# Mutating a minibinder against sporulation protein SpoOM

The target was sporulation protein SpoOM from Bacillaceae.

Target sequence: MLLRKMMSKVGVGSAHVDLVLDKSLWRQGDRIQGTVHIYGGTVEQRIERLDMELVQKTIENGKELDDIVAVIPAAGAFSIKPNEKKEIPFSYTIPETLPPSRPGRSYRFITRLQIEDAVDTLDFDYVQILPKK

Starting binder sequence: QKGYFVVIKKTIEGEDGKKYTVLLEYDSEDEPAEIDGIKYYPVPLSVFDEEETVVAFEVIMIDSEELTEEQKEEVIKLAKKMLKEALEAQ

Folding the sequences together gives this model.
Amino acid sequence: MLLRKMMSKVGVGSAHVDLVLDKSLWRQGDRIQGTVHIYGGTVEQRIERLDMELVQKTIENGKELDDIVAVIPAAGAFSIKPNEKKEIPFSYTIPETLPPSRPGRSYRFITRLQIEDAVDTLDFDYVQILPKK
Amino acid sequence: QKGYFVVIKKTIEGEDGKKYTVLLEYDSEDEPAEIDGIKYYPVPLSVFDEEETVVAFEVIMIDSEELTEEQKEEVIKLAKKMLKEALEAQ
Repeated sequence: MLLRKMMSKVGVGSAHVDLVLDKSLWRQGDRIQGTVHIYGGTVEQRIERLDMELVQKTIENGKELDDIVAVIPAAGAFSIKPNEKKEIPFSYTIPETLPPSRPGRSYRFITRLQIEDAVDTLDFDYVQILPKK
Repeated sequence: QKGYFVVIKKTIEGEDGKKYTVLLEYDSEDEPAEIDGIKYYPVPLSVFDEEETVVAFEVIMIDSEELTEEQKEEVIKLAKKMLKEALEAQ
């Protein structure tokens, strides 16, 4: 079965995060916009940090290379209660010099919720970057 | 350990008579989503023109890194639909 990725995990033991972008195709120079959804787990937890990284994946001669091309801090420390929901607006302006997507060059946001005394939880969101008009 | 795989790479013809490349890629390091106990893997489905510019793009969720021939045919049908819509929007 083929499904679009838009499902979030609810009711898992630890807090988790879901970045929802307004669209998946953007041009160099565009301001990417979306919302970060943060969901509490089954117990109250202390969140140390919430960051997004834009990662470029390049494939050459069958070898892959991941480069972090941007780090977007979204929140510092806060607490989240069981089953609590929080939303933080997200935006990022794509540099006009960032190489456009092509076969063998792709981009994704990795959203990391850093949790005190627990394993961090992650979310992945692919984007494609078109040349500037 | 695992890594990047090309699951589908196929040339299709658009209604404009031009050739396009359909690419479905898998990276085993991506985190799967779990819905009702079933793991789904997000994979980018892209359609590129002859200049290697993306003209259509979707992230699809698959429940296995190996697709049956029937499933591959379904992905190609989806890619053709995506291309048709992209060309009509021009």

All structures and binding changes described here were predicted by computation, not observed in experiments.

## Pro44→Phe and Glu58→Asp

In the starting binder, Pro44 rested against target Tyr126, and Glu58 formed a salt bridge with target Arg4. The double mutant was predicted to be deleterious and could not be placed reliably on the target. Phenylalanine may have crowded the tyrosine, or the shorter aspartate may have fallen short of the arginine.

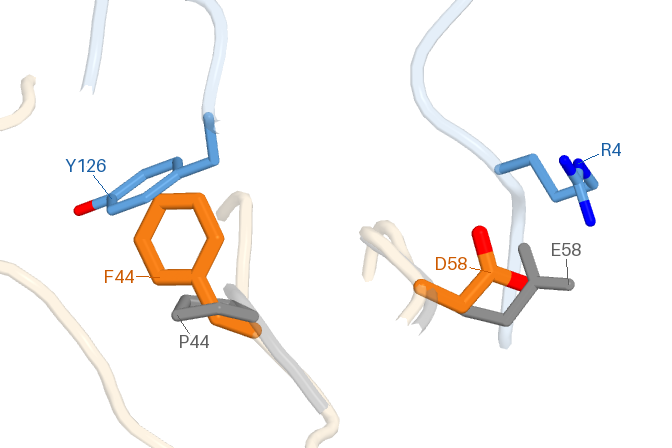
Pro44→Phe and Glu58→Asp are overlaid on the earlier pose, with old side chains gray, new ones orange, and target Arg4 and Tyr126 blue. Dashes in these pictures mark polar contacts in a single prediction; only those that persist from model to model count as bonds in the text.

## Val54→Lys and Met61→Val

Binder Val54 sat in a loop against target Leu25, Gln128 and Leu130. Binder Met61, on strand 5, touched target Leu3 and Lys5 and shared a backbone hydrogen bond with that leucine. The pair was computed to be strongly unfavorable, leaving no dependable binding geometry. Plausible causes were a charge beside two leucines and the loss of methionine's reach.

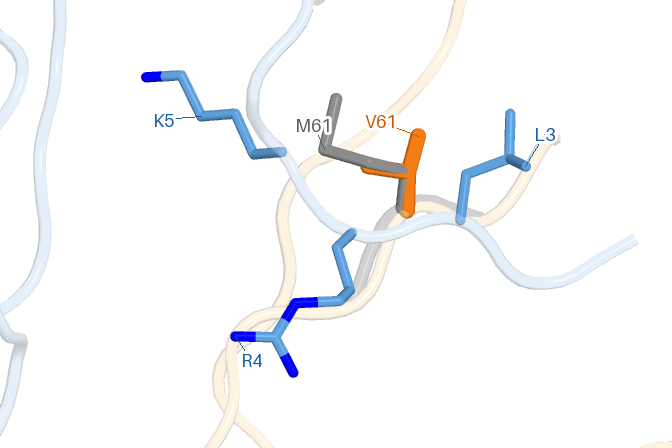
Met61→Val is overlaid on the earlier pose beside target Leu3, Arg4 and Lys5.

## Asp27→Ile and Asp30→Met

Binder Asp27 formed a salt bridge with target Lys57 but lay near the target's like-charged Glu64. Binder Asp30 paired with target Arg108 and hydrogen-bonded to target Tyr126. Replacing both was predicted to be neutral, so the start remained the running best.

Ile27 leaned on target Lys57 and Tyr126, and Met30 on target Phe124 and Tyr126. Binder Glu29 took over the bridge to target Lys57, while binder Tyr4 engaged target Glu64. These gains probably offset the lost polar contacts.

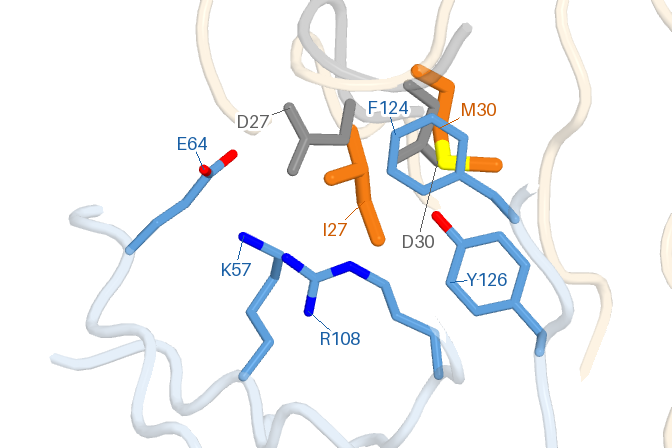
Asp27→Ile and Asp30→Met appear with target Lys57, Glu64, Arg108, Phe124 and Tyr126.

## Glu29→Asp and Glu34→Asp

The binder's loop residue Glu29 lay near target Glu64 and Asp66, whereas its Glu34 had no lasting contact. The computed effect was neutral, and neither mutation was kept. Asp29 faced the same two acids, so shortening the side chain presumably left any repulsion in place.

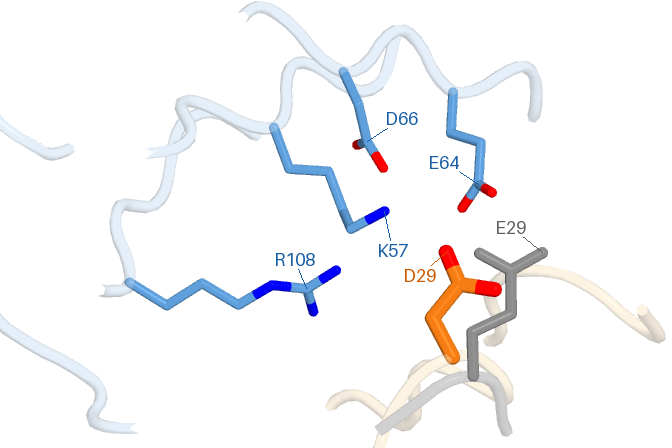
Glu29→Asp appears with target Lys57, Glu64, Asp66 and Arg108.

## Asp36→Gly

Asp36 occupied a binder loop with no persistent target partner. Removing its side chain was predicted to be neutral, and the running best stood. Glycine made no steady contact either, suggesting there was little to gain or lose.

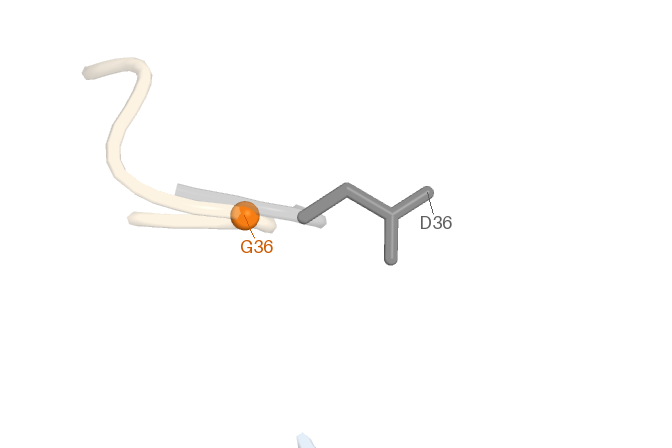
Asp36→Gly is shown with no target residue near enough to draw.

## Phe48→Val and Glu58→Pro

Binder Phe48 lay against the target's Arg102–Pro103 loop, and binder Glu58 paired with target Arg4. This mutant was predicted to be strongly deleterious, and its placement became uncertain. Valine offers less surface than an aromatic ring, while proline removes a charge and can distort a strand, so either could have been responsible.

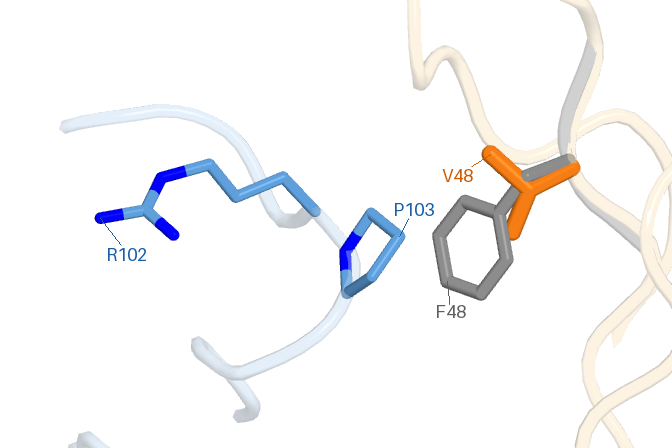
Phe48→Val is overlaid on the earlier pose beside target Arg102 and Pro103.

## Tyr40→Glu and Glu52→Met

Tyr40, on binder strand 4, touched target Leu3, and Glu52, in a binder loop, touched target Pro103. Together the mutations were computed to be unfavorable. No trustworthy complex emerged. A carboxylate was probably a poor partner for leucine, although the methionine may also have contributed.

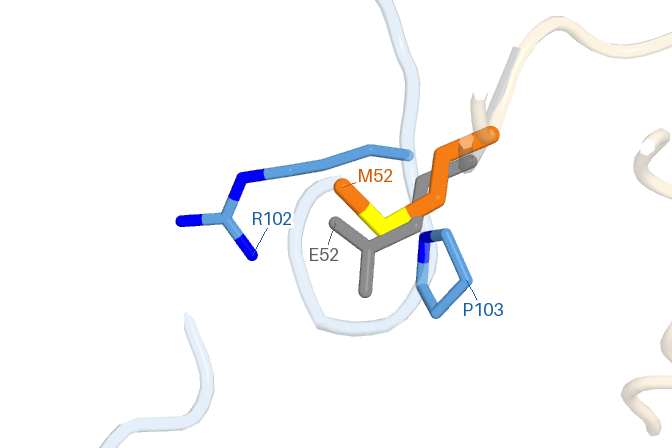
Glu52→Met appears with target Arg102 and Pro103.

## Asp27→Gly and Phe57→Ile

Binder Asp27 bridged to target Lys57, while Phe57, on binder strand 5, spanned target Ser24, Leu25, Tyr126, Val127 and Gln128. The predicted effect was deleterious, and new contacts could not be assigned. The cost may have come from losing the salt bridge, loosening a strand with glycine, or fitting isoleucine into the ring's place.

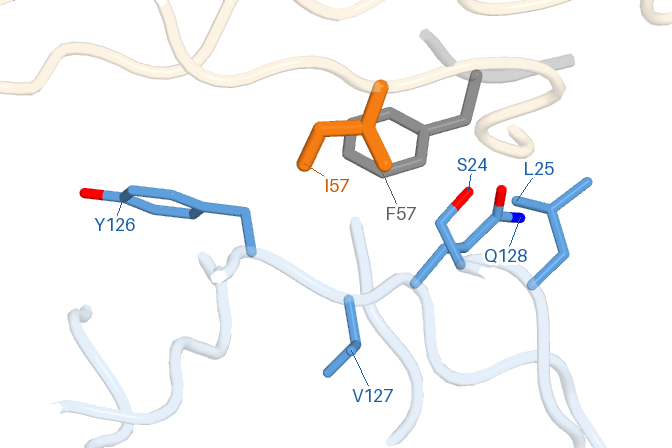
Phe57→Ile appears with target Ser24, Leu25 and Tyr126 to Gln128.

## Val43→His and Thr53→Val

Binder Val43 had no stable contact, and binder Thr53 only grazed target Leu130 and Pro131. This pair was predicted to be beneficial, and both mutations entered the running best.

Val53 settled against target Pro131, and binder Tyr4 gained contact with target Lys57. His43 found no steady partner. Exchanging a hydroxyl for a methyl plausibly suited the nonpolar proline ring, but neither mutation was tested alone.

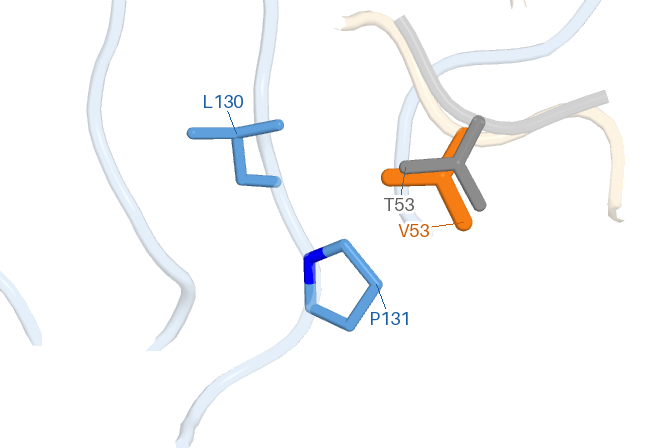
Thr53→Val appears with target Leu130 and Pro131.

## Glu25→Arg and Phe48→Gly

Binder Glu25 brushed target Ser106, and binder Phe48 covered target Arg102 and Pro103. The combination was computed to be highly unfavorable, with no well-defined docking. As with valine earlier, losing the ring was a likely cost, though the added arginine could also have mattered.

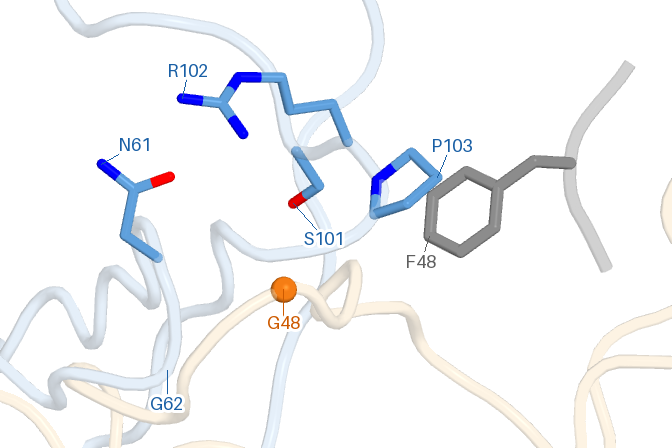
Phe48→Gly is overlaid on the earlier pose near target Asn61, Gly62 and Ser101 to Pro103.

## Phe57→Leu

Binder Phe57 still lay across target Ser24, Leu25 and Tyr126 to Gln128. Leucine was predicted to be beneficial and was carried forward. It touched the same residues, and binder Pro42 now reached target Tyr126. A smaller hydrophobic side chain may have let the neighboring surfaces settle closer.

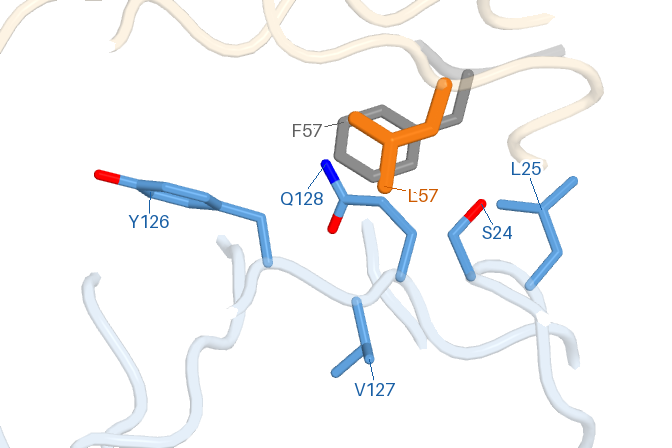
Phe57→Leu appears with target Ser24, Leu25 and Tyr126 to Gln128.

## Glu52→Lys and Met61→Trp

Binder Glu52 touched target Pro103, while binder Met61 held target Leu3 through packing and a backbone hydrogen bond. A strongly deleterious effect was predicted, without a reliable bound arrangement. Lysine may have been repelled by nearby target Arg102, or bulky tryptophan may have disturbed the backbone pairing.

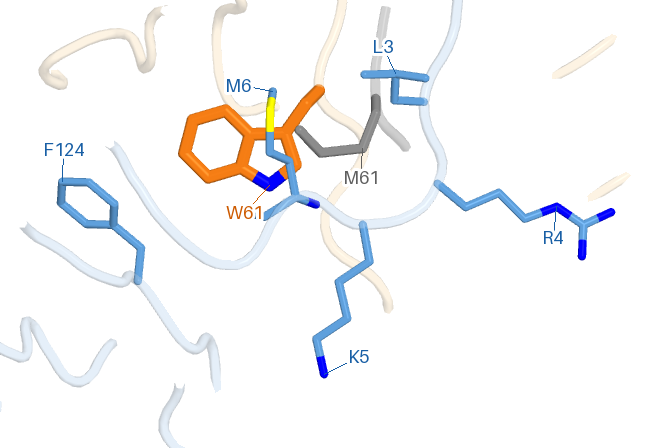
Met61→Trp appears with target Leu3 to Met6 and Phe124.

## Glu25→Arg and Glu31→Gln

In the running best, Glu25 had no consistent partner, and Glu31 lay against target Phe124. This mutant was computed to be very unfavorable, and its interface was unresolved. Both mutations made the binder more positive, perhaps a poor match for a site rich in lysine and arginine.

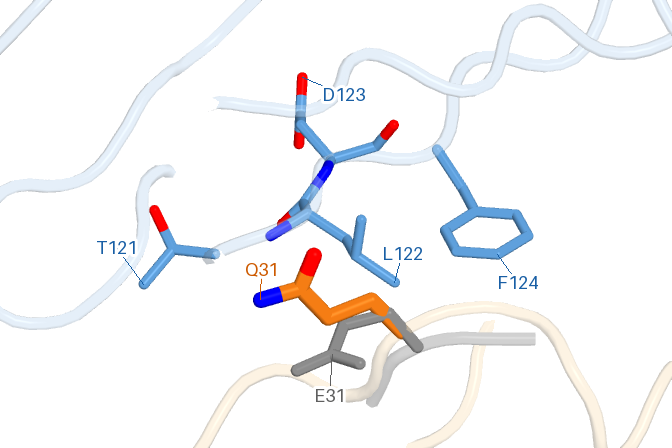
Glu31→Gln is overlaid on the earlier pose beside target Thr121 to Phe124.

## Asp30→Thr and Asp36→Leu

Binder Asp30 bridged to target Arg108, touched target Phe124 and hydrogen-bonded to target Tyr126. Binder Asp36 just reached target Lys9. The mutations were predicted to be strongly deleterious, and no clear binding mode remained. Threonine may have offered neither aspartate's charge nor the reach of the methionine tolerated earlier, but leucine's share was unknown.

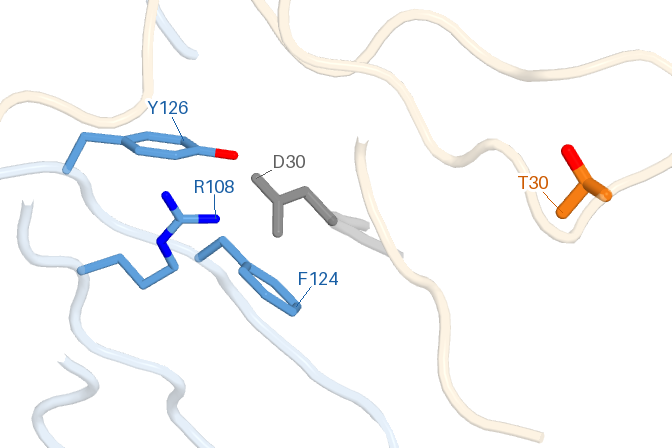
Asp30→Thr is overlaid on the earlier pose beside target Arg108, Phe124 and Tyr126.

## Leu57→Ile

Binder Leu57 contacted target Ser24, Leu25 and Tyr126 to Gln128. Its isomer was computed to be strongly unfavorable, and the binder could not be positioned with confidence. Since size and hydrophobicity hardly changed, shape was the likely cause: isoleucine branches at the β-carbon, nearer the backbone than leucine or phenylalanine.

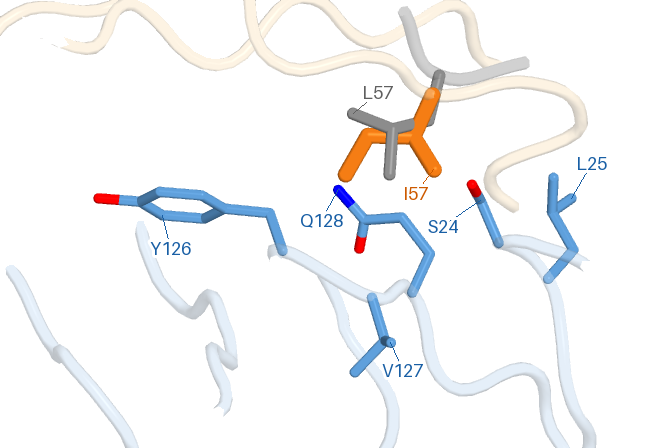
Leu57→Ile appears with target Ser24, Leu25 and Tyr126 to Gln128.

## Pro44→Gln and Met61→Trp

Binder Pro44 met target Tyr126, and binder Met61 paired with target Leu3. The predicted outcome was highly deleterious, with no dependable contacts to inspect. Glutamine may have spoiled compact packing against the tyrosine. Tryptophan was again a suspect, though again it came with another mutation.

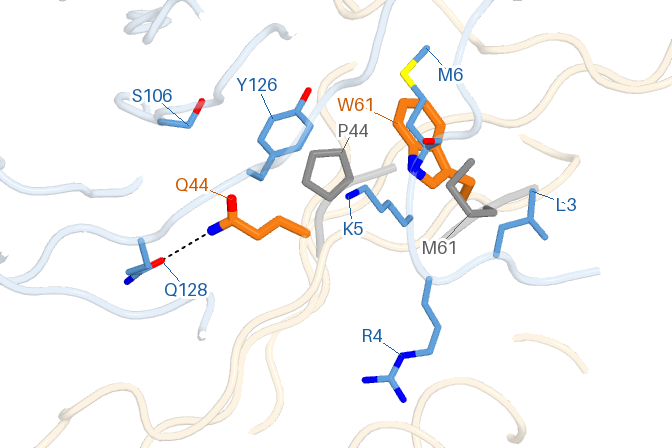
Pro44→Gln and Met61→Trp appear with target Leu3 to Met6, Ser106, Tyr126 and Gln128.

## Ile38→Pro and Leu57→Trp

Ile38, on binder strand 4, had no regular contact, while binder Leu57 covered the patch around target Leu25 and Val127. This pair was computed to be strongly unfavorable.

Trp57 kept target Ser24, Tyr126 and Gln128 but lost target Leu25 and Val127. Binder Val54 also left target Leu25, and binder Asp30 left target Phe124. The large indole may have propped the surfaces apart, or proline may have distorted its strand.

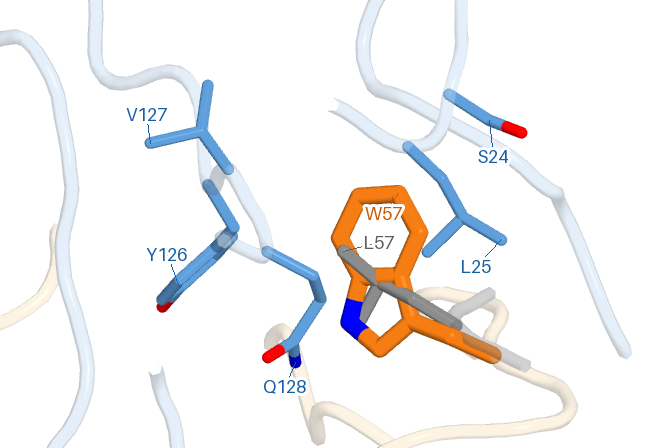
Leu57→Trp appears with target Ser24, Leu25 and Tyr126 to Gln128.

## Leu57→Phe and Glu65→Ile

Binder Leu57 occupied that same patch, and Glu65 sat in a binder loop without a steady partner. The mutant was predicted to be beneficial and became the running best.

Phe57 kept leucine's contacts, and Ile65 made no lasting ones. Target Arg108 switched its salt bridge from binder Asp30 to binder Asp27, which no longer lay close to target Glu64. Binder Glu31 traded contact with target Phe124 for a backbone hydrogen bond to target Lys9, and binder Glu58 added packing against target Arg4. Because leucine had earlier outperformed phenylalanine, Ile65 probably contributed, although its contacts did not explain how.

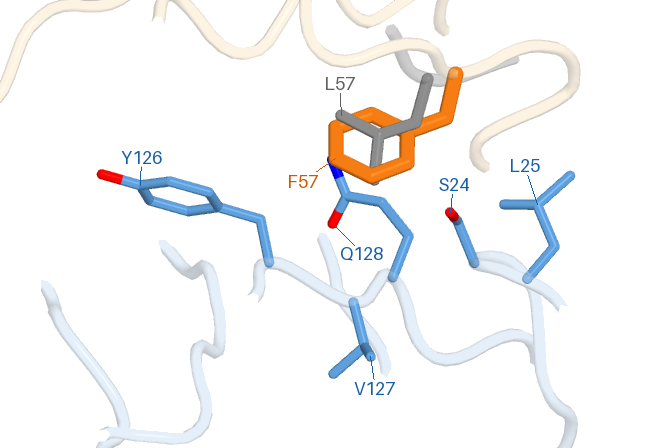
Leu57→Phe appears with target Ser24, Leu25 and Tyr126 to Gln128.

## Glu52→Tyr

Binder Glu52 rested on target Pro103. Tyrosine was computed to be strongly unfavorable and was not kept. It still touched the proline, and binder Ile60 gained target Leu3, but binder Val54, Phe57 and Glu58 lost packing against target Leu25, Val127 and Arg4, respectively. Added bulk or lost negative charge may have shifted the binder.

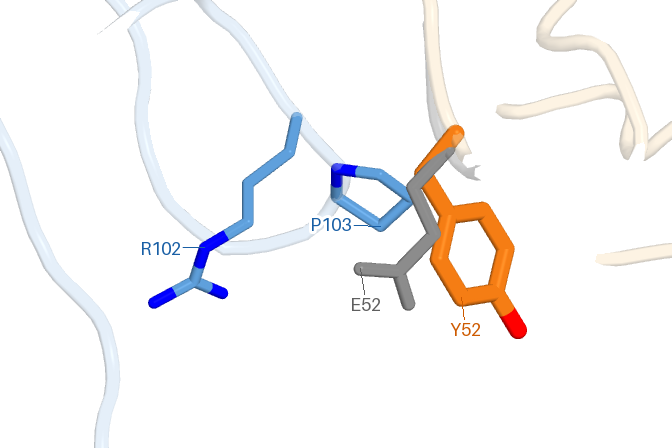
Glu52→Tyr appears with target Arg102 and Pro103.

## The resulting design

The overall best carried Val43→His, Thr53→Val and Glu65→Ile, with position 57 back at phenylalanine. Relative to the start, this combination was predicted to be strongly beneficial, and its interface was modelled with confidence.

Final binder sequence: QKGYFVVIKKTIEGEDGKKYTVLLEYDSEDEPAEIDGIKYYPHPLSVFDEEEVVVAFEVIMIDSIELTEEQKEEVIKLAKKMLKEALEAQ

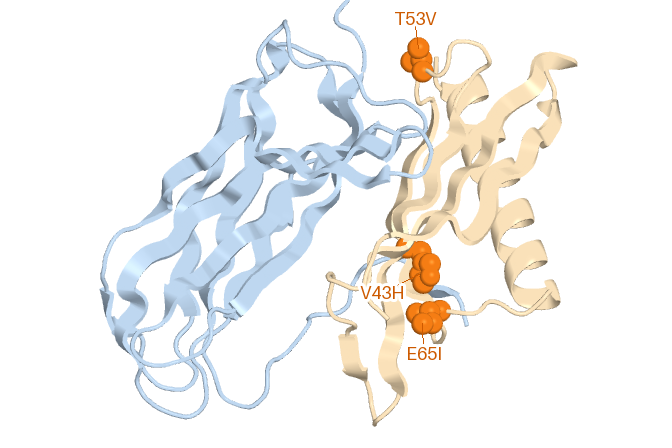
The whole complex shows the target in pale blue and the binder in pale orange, with side chains that differ from the start as orange spheres.

## What this target wanted from a binder

The predictions favored hydrophobic cover for the target surface around Leu25 and Tyr126 to Pro131, supplied by binder Pro44, Val53, Val54 and residue 57. Position 57 gave the clearest lesson: leucine or phenylalanine suited it, while isoleucine, and probably tryptophan, were best avoided.

They also favored backbone pairing with the target's N-terminal segment through binder Val59, Met61 and Asp63, flanked by binder Tyr40 and the Glu58 salt bridge. At the target's Arg102–Pro103 loop, the preferred binder residues were aromatic Phe48 and acidic Glu52. Binder acids at 27 and 30 suited target Lys57, Arg108 and Tyr126, although an isoleucine and methionine pair did about as well.

Mutants that added positive charge, shrank binder Phe48, replaced binder Pro44, Glu52 or Met61, or put a new proline in a strand were all computed to be unfavorable. Most of those mutations came in pairs, so the case against any one of them remained tentative.